# Designing a nanobody against a RelE/ParE family toxin

The target is a type II toxin-antitoxin system RelE/ParE family toxin from unclassified Aquirufa.

Target sequence, possibly a single domain: MTCYKIHSAPLVYAELNGSVLWYNRQAAQLGGHFLKQISNSIGLISQFPHVTYIRYSPQIRCCIISHFPYMIHYQVDEGKQAIYIIAILHMRRKGSER

Starting nanobody, numbered sequentially along the chain: EVQLQASGGGLVQAGGSLRLSCAASRSDLIIFKEGWYRQAPGKQRELVASIRMGNMTDYPDSVKGRFAISRDNAENTVYLQMNSLKPEDTAVYYCNTLLLGGREFWGQGTQVTVSS

Structure prediction before any mutation:
């Protein structure tokens, strides 16, 4: 089975960059560790896009990030074998709070 | 697929400056690390600069203080500013992008020649 291709919106990059900066202000190298866990989770969902449950409407899945209180919100397009990353958000953020 | 276009090389006298550019063909990428490497004839390719999200940069001692890497997210381009160039900086320079999730892409390279 080949991995699904990953696509993301520009805001995902900007918001993730902000989280990395915040973690680095808390402790040296913590932002790098956060990015590593994000990378591992993206790798996982690219191989096993349905390993998670649908959390918001029938189409949005969430992958919990190891060791950090974040989730990857994504959609799967079976016809294109693609994953669309919608958001990478802190778990305390509610769906109505952006 | 991602294509990386490296440019900005050329001939320059020692002590001079050049700015290299590396443009990616897609804007929907989540990038773990971008870097510049160089390879002189008969030598192994070596890292000269890297940048990760959060502006975490890294340089070997041979170029630290002379080279600076930066990223322009709006242009989807990474730059290498090279100052105080020395003849030993002569090499083909390659850009590299490592995506979150582990996929890696290389540019074709741009020649930098520093005359004494």
């Amino acid at each position: 089975m080949t991995c699904y291709k990953i696509h993301s919106a520009p805001l995902v990059y900007a918001e993730l960059n902000g989280s990395v900066l915040w973690y680095n202000r808390q402790a040296a190298q913590l932002g790098g560790h956060f990015l590593k866990q994000i990378s591992n989770s993206i790798g996982l969902i690219s191989q096993f896009p349905h390993v998670t449950y649908i959390r918001y409407s029938p189409q949005i899945r969430c992958c919990i990030i190891s060791h950090f209180p974040y989730m990857i919100h994504y959609q799967v397009d079976e016809g294109k074998q693609a994953i669309y990353i919608i958001a990478i958000l802190h778990m305390r953020r509610k769906g109505s709070e952006r | 697929e991602v294509q990386l276009q490296a440019s900005g090389g050329g001939l320059v006298q020692a002590g001079g400056s050049l700015r290299l550019s590396c443009a990616a063909s897609r804007s929907d990428l989540i990038i773990f690390k971008e870097g510049w490497y160089r390879q002189a004839p008969g030598k192994q390719r070596e890292l000269v600069a890297s940048i990760r999200m959060g502006n975490m940069t890294d340089y070997p001692d041979s170029v630290k203080g002379r080279f600076a890497i930066s990223r322009d997210n709006a242009e989807n381009t990474v730059y290498l500013q090279m100052n105080s160039l020395k003849p030993e900086d002569t090499a083909v320079y390659y850009c590299n992008t490592l995506l979150l999730g582990g996929r890696e892409f290389w540019g074709q390279g741009t020649q930098v020649t520093v005359s004494s």

None of these binders has been made or tested, and all structures and binding effects are computed predictions.

## Round 1

The starting design is the current lead, and it has no reliable pose on the target. What does Ile30Val, in the binder's CDR1 loop, do?

Prediction: Binding is reduced. The variant also lacks a reliable pose, so contacts cannot explain the difference.

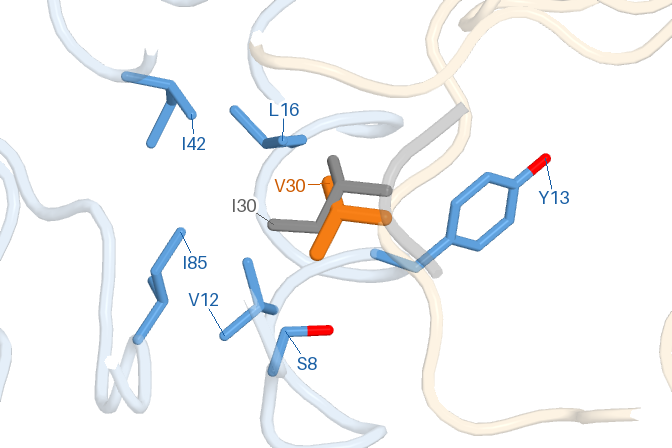
Ile30Val near target Val12, Tyr13 and Ile42, with the old side chain gray, the new one orange and target residues blue. Throughout, dashed lines are the polar contacts of just the one model drawn; the discussion ignores those that don't recur across predictions.

## Round 2

Asp28, also in CDR1, has no contacts that can be trusted. How does Asp28Thr, which removes its negative charge, fare?

Prediction: The edit reduces predicted binding, and the pose remains uncertain.

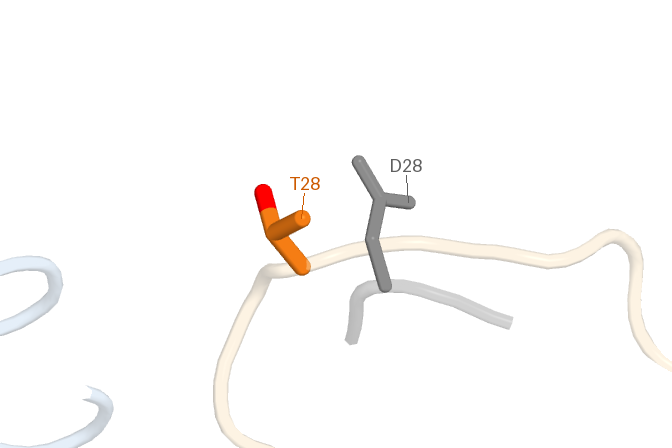
Asp28Thr, with the old binder laid onto the new pose and no target residue close enough to draw.

## Round 3

Met56 lies in CDR2, likewise without known partners. What follows from Met56Glu?

Prediction: With the acidic side chain, predicted binding is reduced. No dependable pose emerges to suggest why.

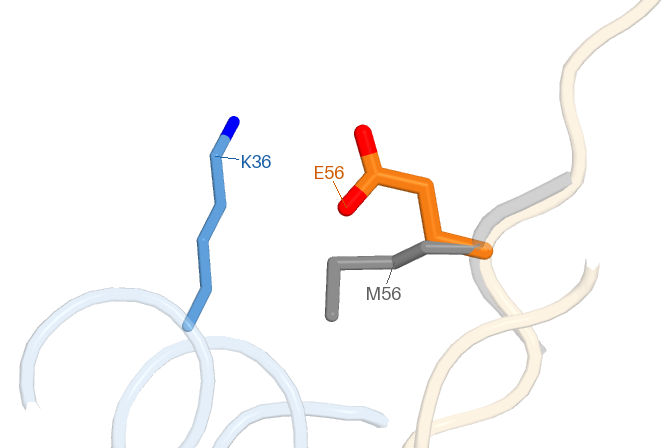
Met56Glu near target Lys36, with the old binder laid onto the new pose.

## Round 4

Asp28Leu and Ile31Ser in CDR1 come with Gly54Lys in CDR2, all at positions with no established contacts. What is their combined effect?

Prediction: Together they reduce predicted binding. The pose is still unsettled, and no edit can be singled out.

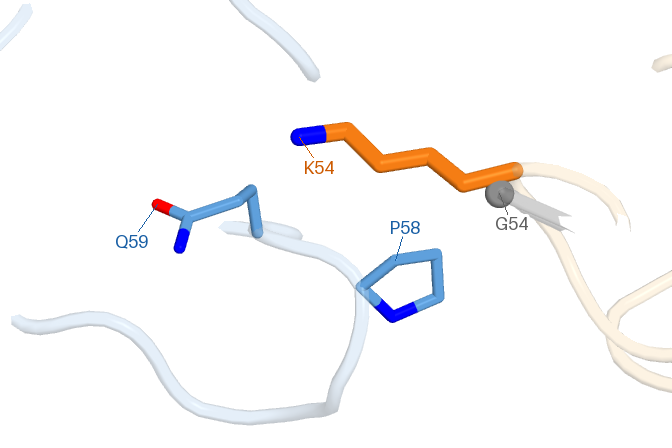
Gly54Lys near target Pro58 and Gln59, with the old binder laid onto the new pose.

## Round 5

Gly54 has no side chain and no known partner. What happens with Gly54Met alone?

Prediction: Binding is reduced, again without a reliable pose. Losing glycine may restrict the shapes CDR2 can take.

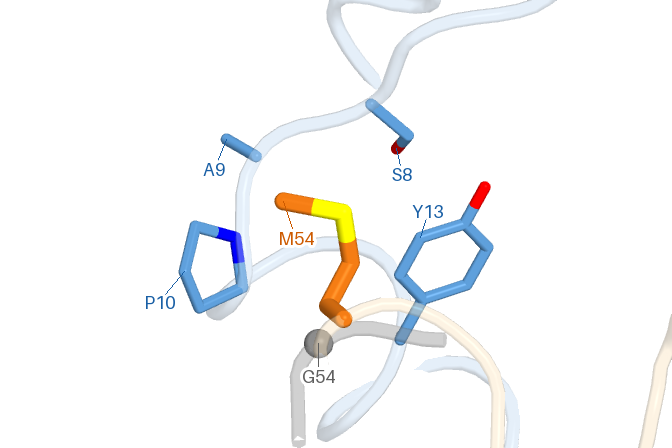
Gly54Met near target Ser8, Pro10 and Tyr13, with the old binder laid onto the new pose.

## Round 6

Ile30 still has no defined place on the target. Ile30Leu keeps its size but moves the branch one carbon farther from the backbone. Does that matter?

Prediction: Binding is greatly improved, and this design becomes the current lead. A credible pose appears, with Leu30 nestled against the target's strand residue Ser8 and helix residues Val12 and Tyr13. Leucine probably fits this largely nonpolar spot better than isoleucine or valine, which both branch next to the backbone.

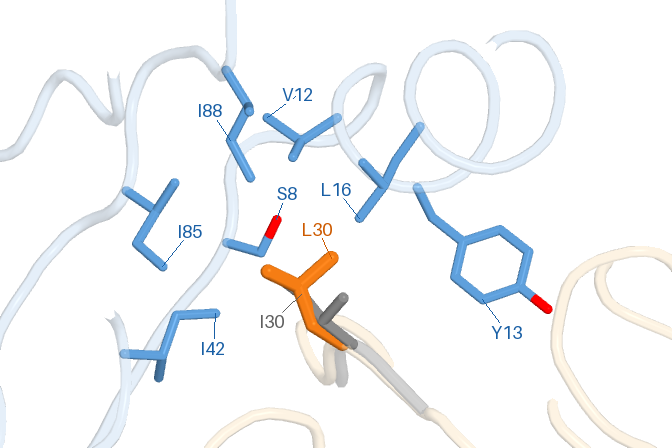
Ile30Leu among target Ser8, Val12, Tyr13 and Ile42.

## Round 7

In CDR2 of the current lead, Asn55 only grazes the target's Asn17. What does the similarly shaped but charged side chain of Asn55Asp do?

Prediction: Binding is essentially unchanged, and the edit is not kept. Asp55 grazes the same residue, which may be why the swap matters little. Elsewhere, the binder's Arg26 comes to rest against target Lys5.

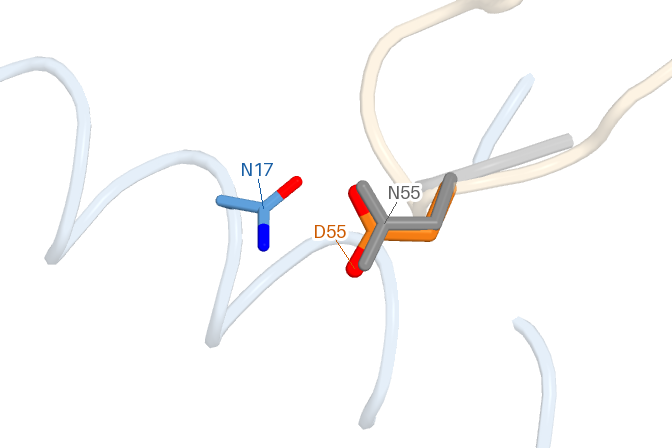
Asn55Asp beside target Asn17.

## Round 8

Leu100, in CDR3, lies against Leu35, Ser39 and Ile42 on a target helix. How does Leu100Ile compare?

Prediction: This swap reduces predicted binding. Ile100 keeps target Ser39 and Ile42 but loses Leu35, and the binder's Leu30 loses its contact with target Ser8. Branching near the backbone seems to cover this hydrophobic patch less well.

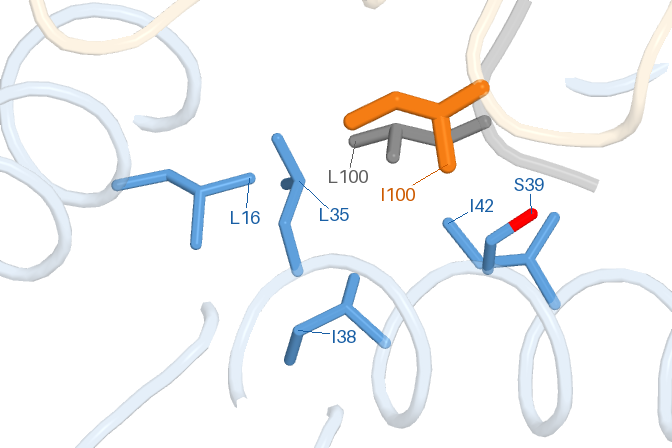
Leu100Ile facing target Leu35, Ser39 and Ile42.

## Round 9

Asp28 lies against target His7, hydrogen-bonds to it, and pairs backbone to backbone with target Ser8. Met53, in CDR2, spans the target's Tyr13, Leu16, Asn17, Val20 and Leu35, while Leu100 covers its helix patch. What do Asp28Phe, Met53Leu and Leu100Arg do together?

Prediction: Binding is sharply reduced, and the pose is no longer reliable. Removing a hydrogen-bonding side chain, reshaping a central one and putting charge on a nonpolar patch could each contribute.

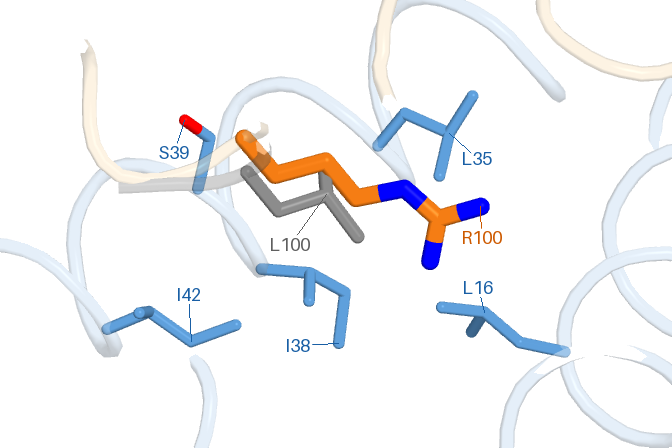
Leu100Arg near target Leu35, Ser39 and Ile42, with the variant laid onto the earlier pose.

## Round 10

Asp28 meets the target strand at His7 and Ser8. What is the effect of Asp28Tyr by itself?

Prediction: A large reduction in predicted binding follows, and no clear pose remains. The ring probably cannot reproduce the compact aspartate's hydrogen bond to target His7.

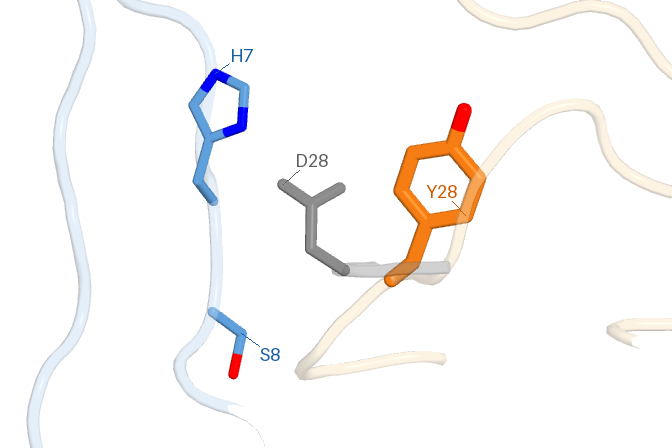
Asp28Tyr near target His7 and Ser8, with the variant laid onto the earlier pose.

## Round 11

Met53 and Leu100 both touch target Leu35, and the backbone of Gly101 in CDR3 hydrogen-bonds to target Ser39. How do the bulkier residues of Met53Phe, Leu100Phe and Gly101Leu fare?

Prediction: Binding is greatly reduced, with no trustworthy pose. Crowding against the target's helices is plausible, though the edits cannot be separated.

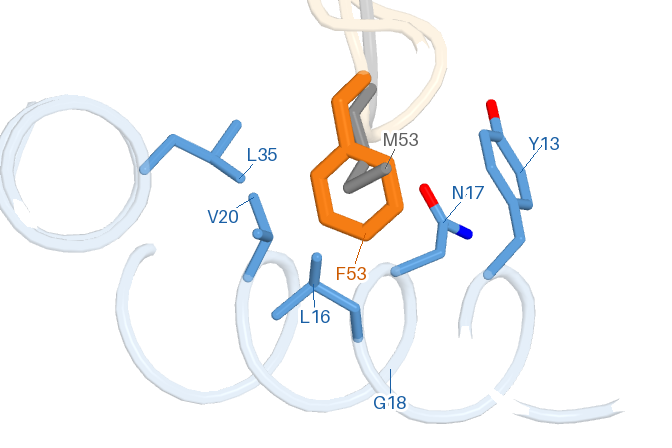
Met53Phe near target Tyr13, Leu16, Val20 and Leu35, with the variant laid onto the earlier pose.

## Round 12

Lys33, in CDR1, makes no lasting contact with the target. What does Lys33Ile do?

Prediction: Predicted binding is strongly reduced, and the pose becomes uncertain. Contacts do not explain this, but the lysine may support the binder's own loop structure.

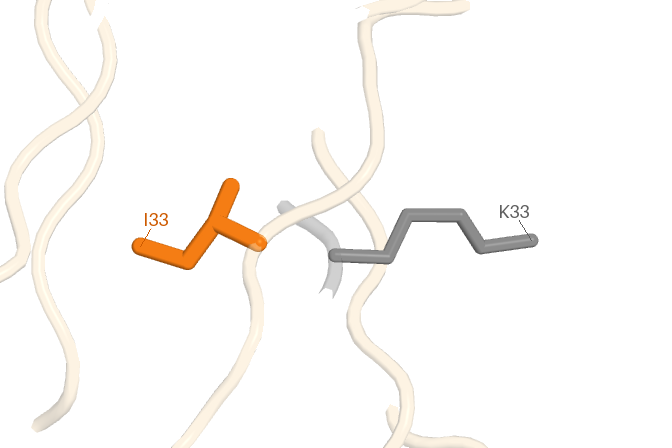
Lys33Ile, with no target residue close enough to draw.

## Round 13

Arg26, in CDR1, hydrogen-bonds to target His7 and the backbone of target Ile6. Leu30 sits on the target's Ser8, Val12 and Tyr13, and Gly101 bonds to its Ser39. What comes of Arg26Ser, Leu30Met and Gly101Thr?

Prediction: The combination greatly reduces predicted binding and leaves no dependable pose. Serine probably lacks arginine's reach, but any of these edits could be responsible.

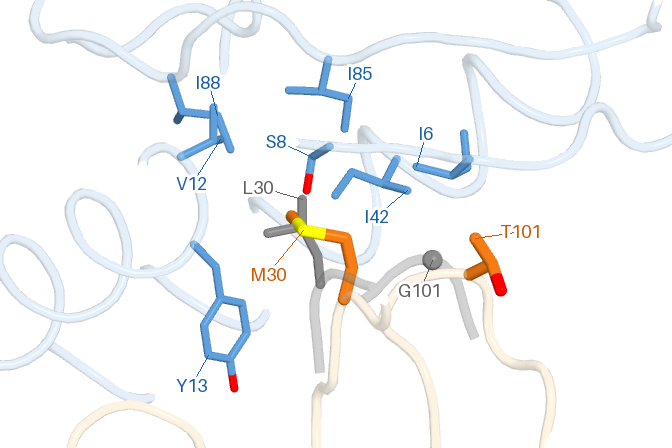
Leu30Met and Gly101Thr, with target Ser8, Val12, Tyr13 and Ile42.

## Round 14

Leu30 fills the spot by the target's Ser8, Val12 and Tyr13. How does the aromatic ring of Leu30Tyr do there?

Prediction: Binding is sharply reduced, and the binder can no longer be placed with confidence. A site that favors leucine even over isoleucine is probably too particular in shape for a rigid ring.

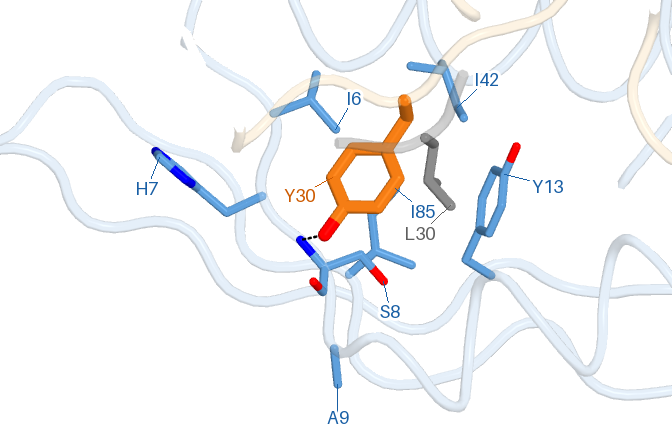
Leu30Tyr near target Ser8, Tyr13 and Ile42.

## Round 15

In the current lead, Met56 just brushes the target's Asn24. What does Met56Arg do?

Prediction: Binding is improved, making this the current lead. Arg56 has no steady partner on the target, so contacts do not explain the gain. Polarity alone seems an unlikely reason, since glutamate here reduced predicted binding in the starting design.

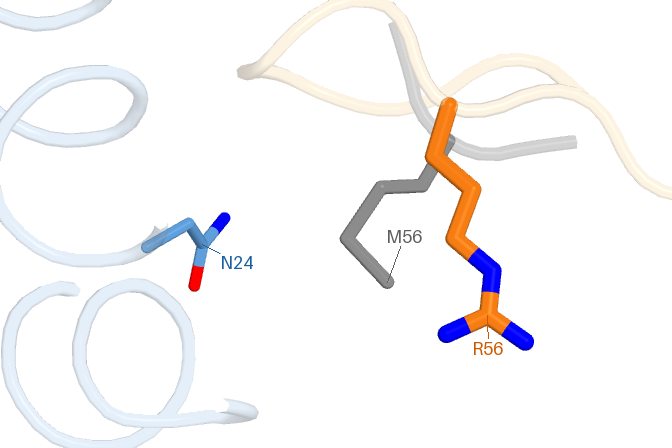
Met56Arg near target Asn24.

## Round 16

In CDR1, Phe32 rests on target Leu35 and Glu34 has no lasting target contact. Asn55 lightly touches the target's Asn17 and Leu21. What do Phe32Glu, Glu34Thr and Asn55Asp do together?

Prediction: They improve predicted binding, and all three pass into the current lead. Glu32 only skims target Ser39, and Thr34 makes no steady contact. Asp55 now hydrogen-bonds to target Asn17, and the binder's framework residue Arg71 gains a hydrogen bond to target Tyr13.

These bonds may outweigh the lost phenylalanine contact. Asn55Asp alone made no real difference in round 7, however, so the credit belongs to the set.

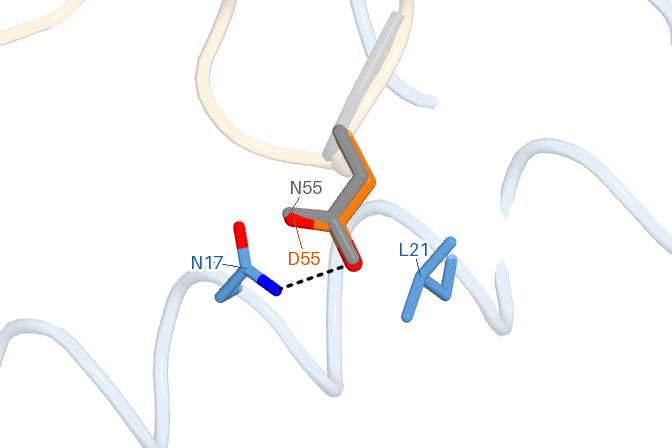
Asn55Asp beside target Asn17 and Leu21.

## Round 17

Asp28 still holds the target's His7 and Ser8. What does Asp28Thr do now that the binder has a defined pose?

Prediction: As in round 2, predicted binding is reduced. Thr28 keeps the same contacts and even adds a backbone hydrogen bond to target Ser8, so they do not account for the loss. Aspartate's charge may suit the surroundings of target His7 and Lys5 better.

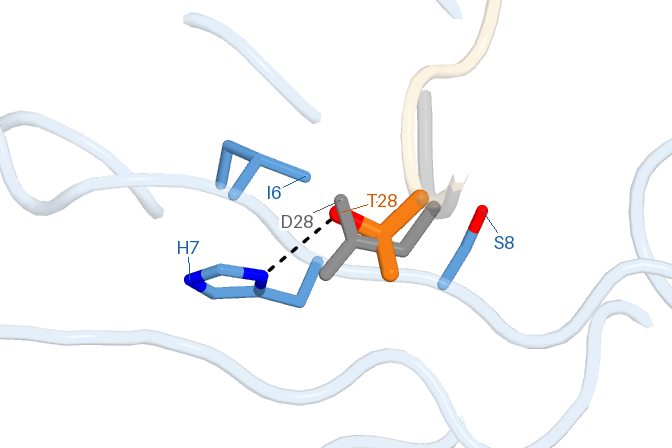
Asp28Thr beside target Ile6, His7 and Ser8.

## Round 18

Leu30 continues to touch the target's Ser8, Val12 and Tyr13. With the later edits in place, what does reverting it through Leu30Ile do?

Prediction: The reversal reduces predicted binding, although the pose survives. Ile30 keeps target Ser8 and Val12 but misses Tyr13, which supports the idea that leucine's shape matters. The binder's Asp28 gains a backbone hydrogen bond to target Ser8, while its Arg26 loses contact with target Lys5.

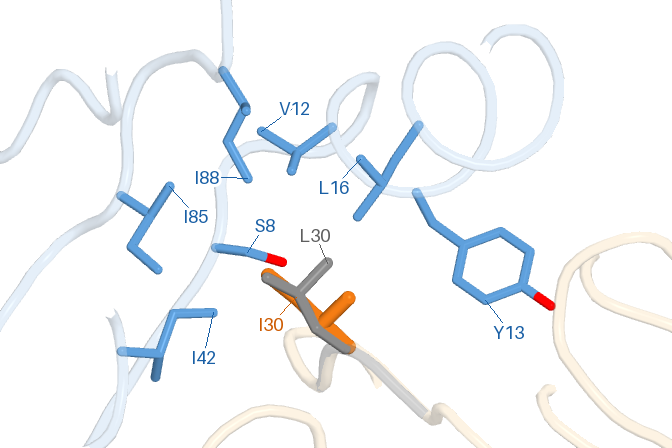
Leu30Ile among target Ser8, Val12, Tyr13 and Ile42.

## Round 19

The backbone of Gly54 hydrogen-bonds to the target's Asn17. What happens with the small polar side chain of Gly54Asn?

Prediction: Binding is reduced. The hydrogen bond is gone, and Asn54 only brushes the target's Asn17, Val20, Leu21 and Asn24. The binder also loses the contacts of Met53 with target Val20 and of Arg26 with target Lys5. Glycine probably lets CDR2 approach the helix closely, consistent with the methionine result in round 5.

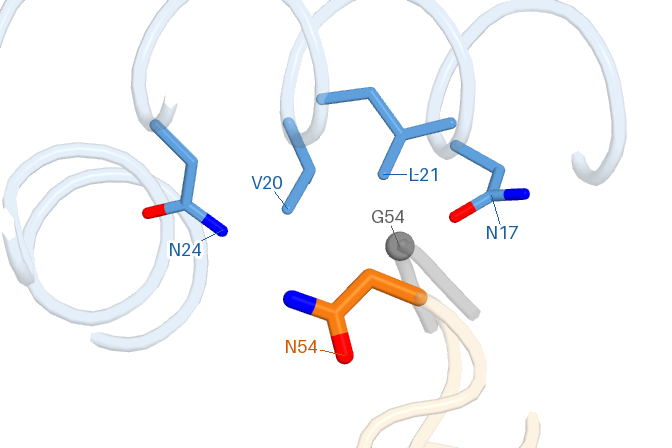
Gly54Asn near target Asn17, Val20, Leu21 and Asn24.

## What this target wants from a binder

The best design is the one from round 16, carrying Ile30Leu, Phe32Glu, Glu34Thr, Asn55Asp and Met56Arg. Its predicted binding is greatly improved over the start, and its interface is modelled with confidence.

Final sequence: EVQLQASGGGLVQAGGSLRLSCAASRSDLLIEKTGWYRQAPGKQRELVASIRMGDRTDYPDSVKGRFAISRDNAENTVYLQMNSLKPEDTAVYYCNTLLLGGREFWGQGTQVTVSS

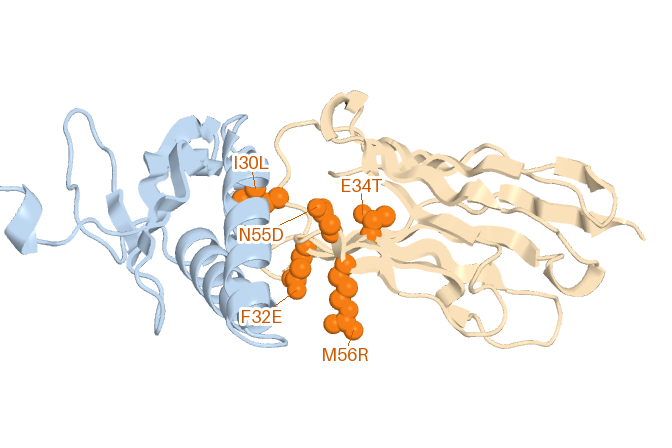
The final complex, with the target pale blue, the binder pale orange and side chains that differ from the start as orange spheres.

On the target's helices, the predictions favor nonpolar side chains of the right shape. Leucine at binder position 30, against target Val12, Tyr13 and neighboring Ser8, has the strongest support. Leucine at 100 suits target Leu35, Ser39 and Ile42. Met53 spreads from target Tyr13 to Val20 and across to Leu35, though it was never changed alone.

Along the target's strand, they favor polar partners. The binder's Asp28 bonds to target His7 and pairs with the Ser8 backbone. Its Arg26 bonds to the target's Ile6 backbone and lies against Lys5 despite their like charges, and its Glu1 also touches that lysine.

Further hydrogen bonds run from the binder's Gly54 and Asp55 to target Asn17, from Arg71 to target Tyr13, and from Gly101 to target Ser39. The predictions favor glycine at 54, while glycine at 101 was replaced only alongside other edits. They also favor Lys33 and Arg56 in the binder, although neither steadily touches the target.

The changes to avoid, by these predictions, are tyrosine at binder positions 28 or 30, branching next to the backbone at 28, 30, 33 or 100, and an added side chain at 54.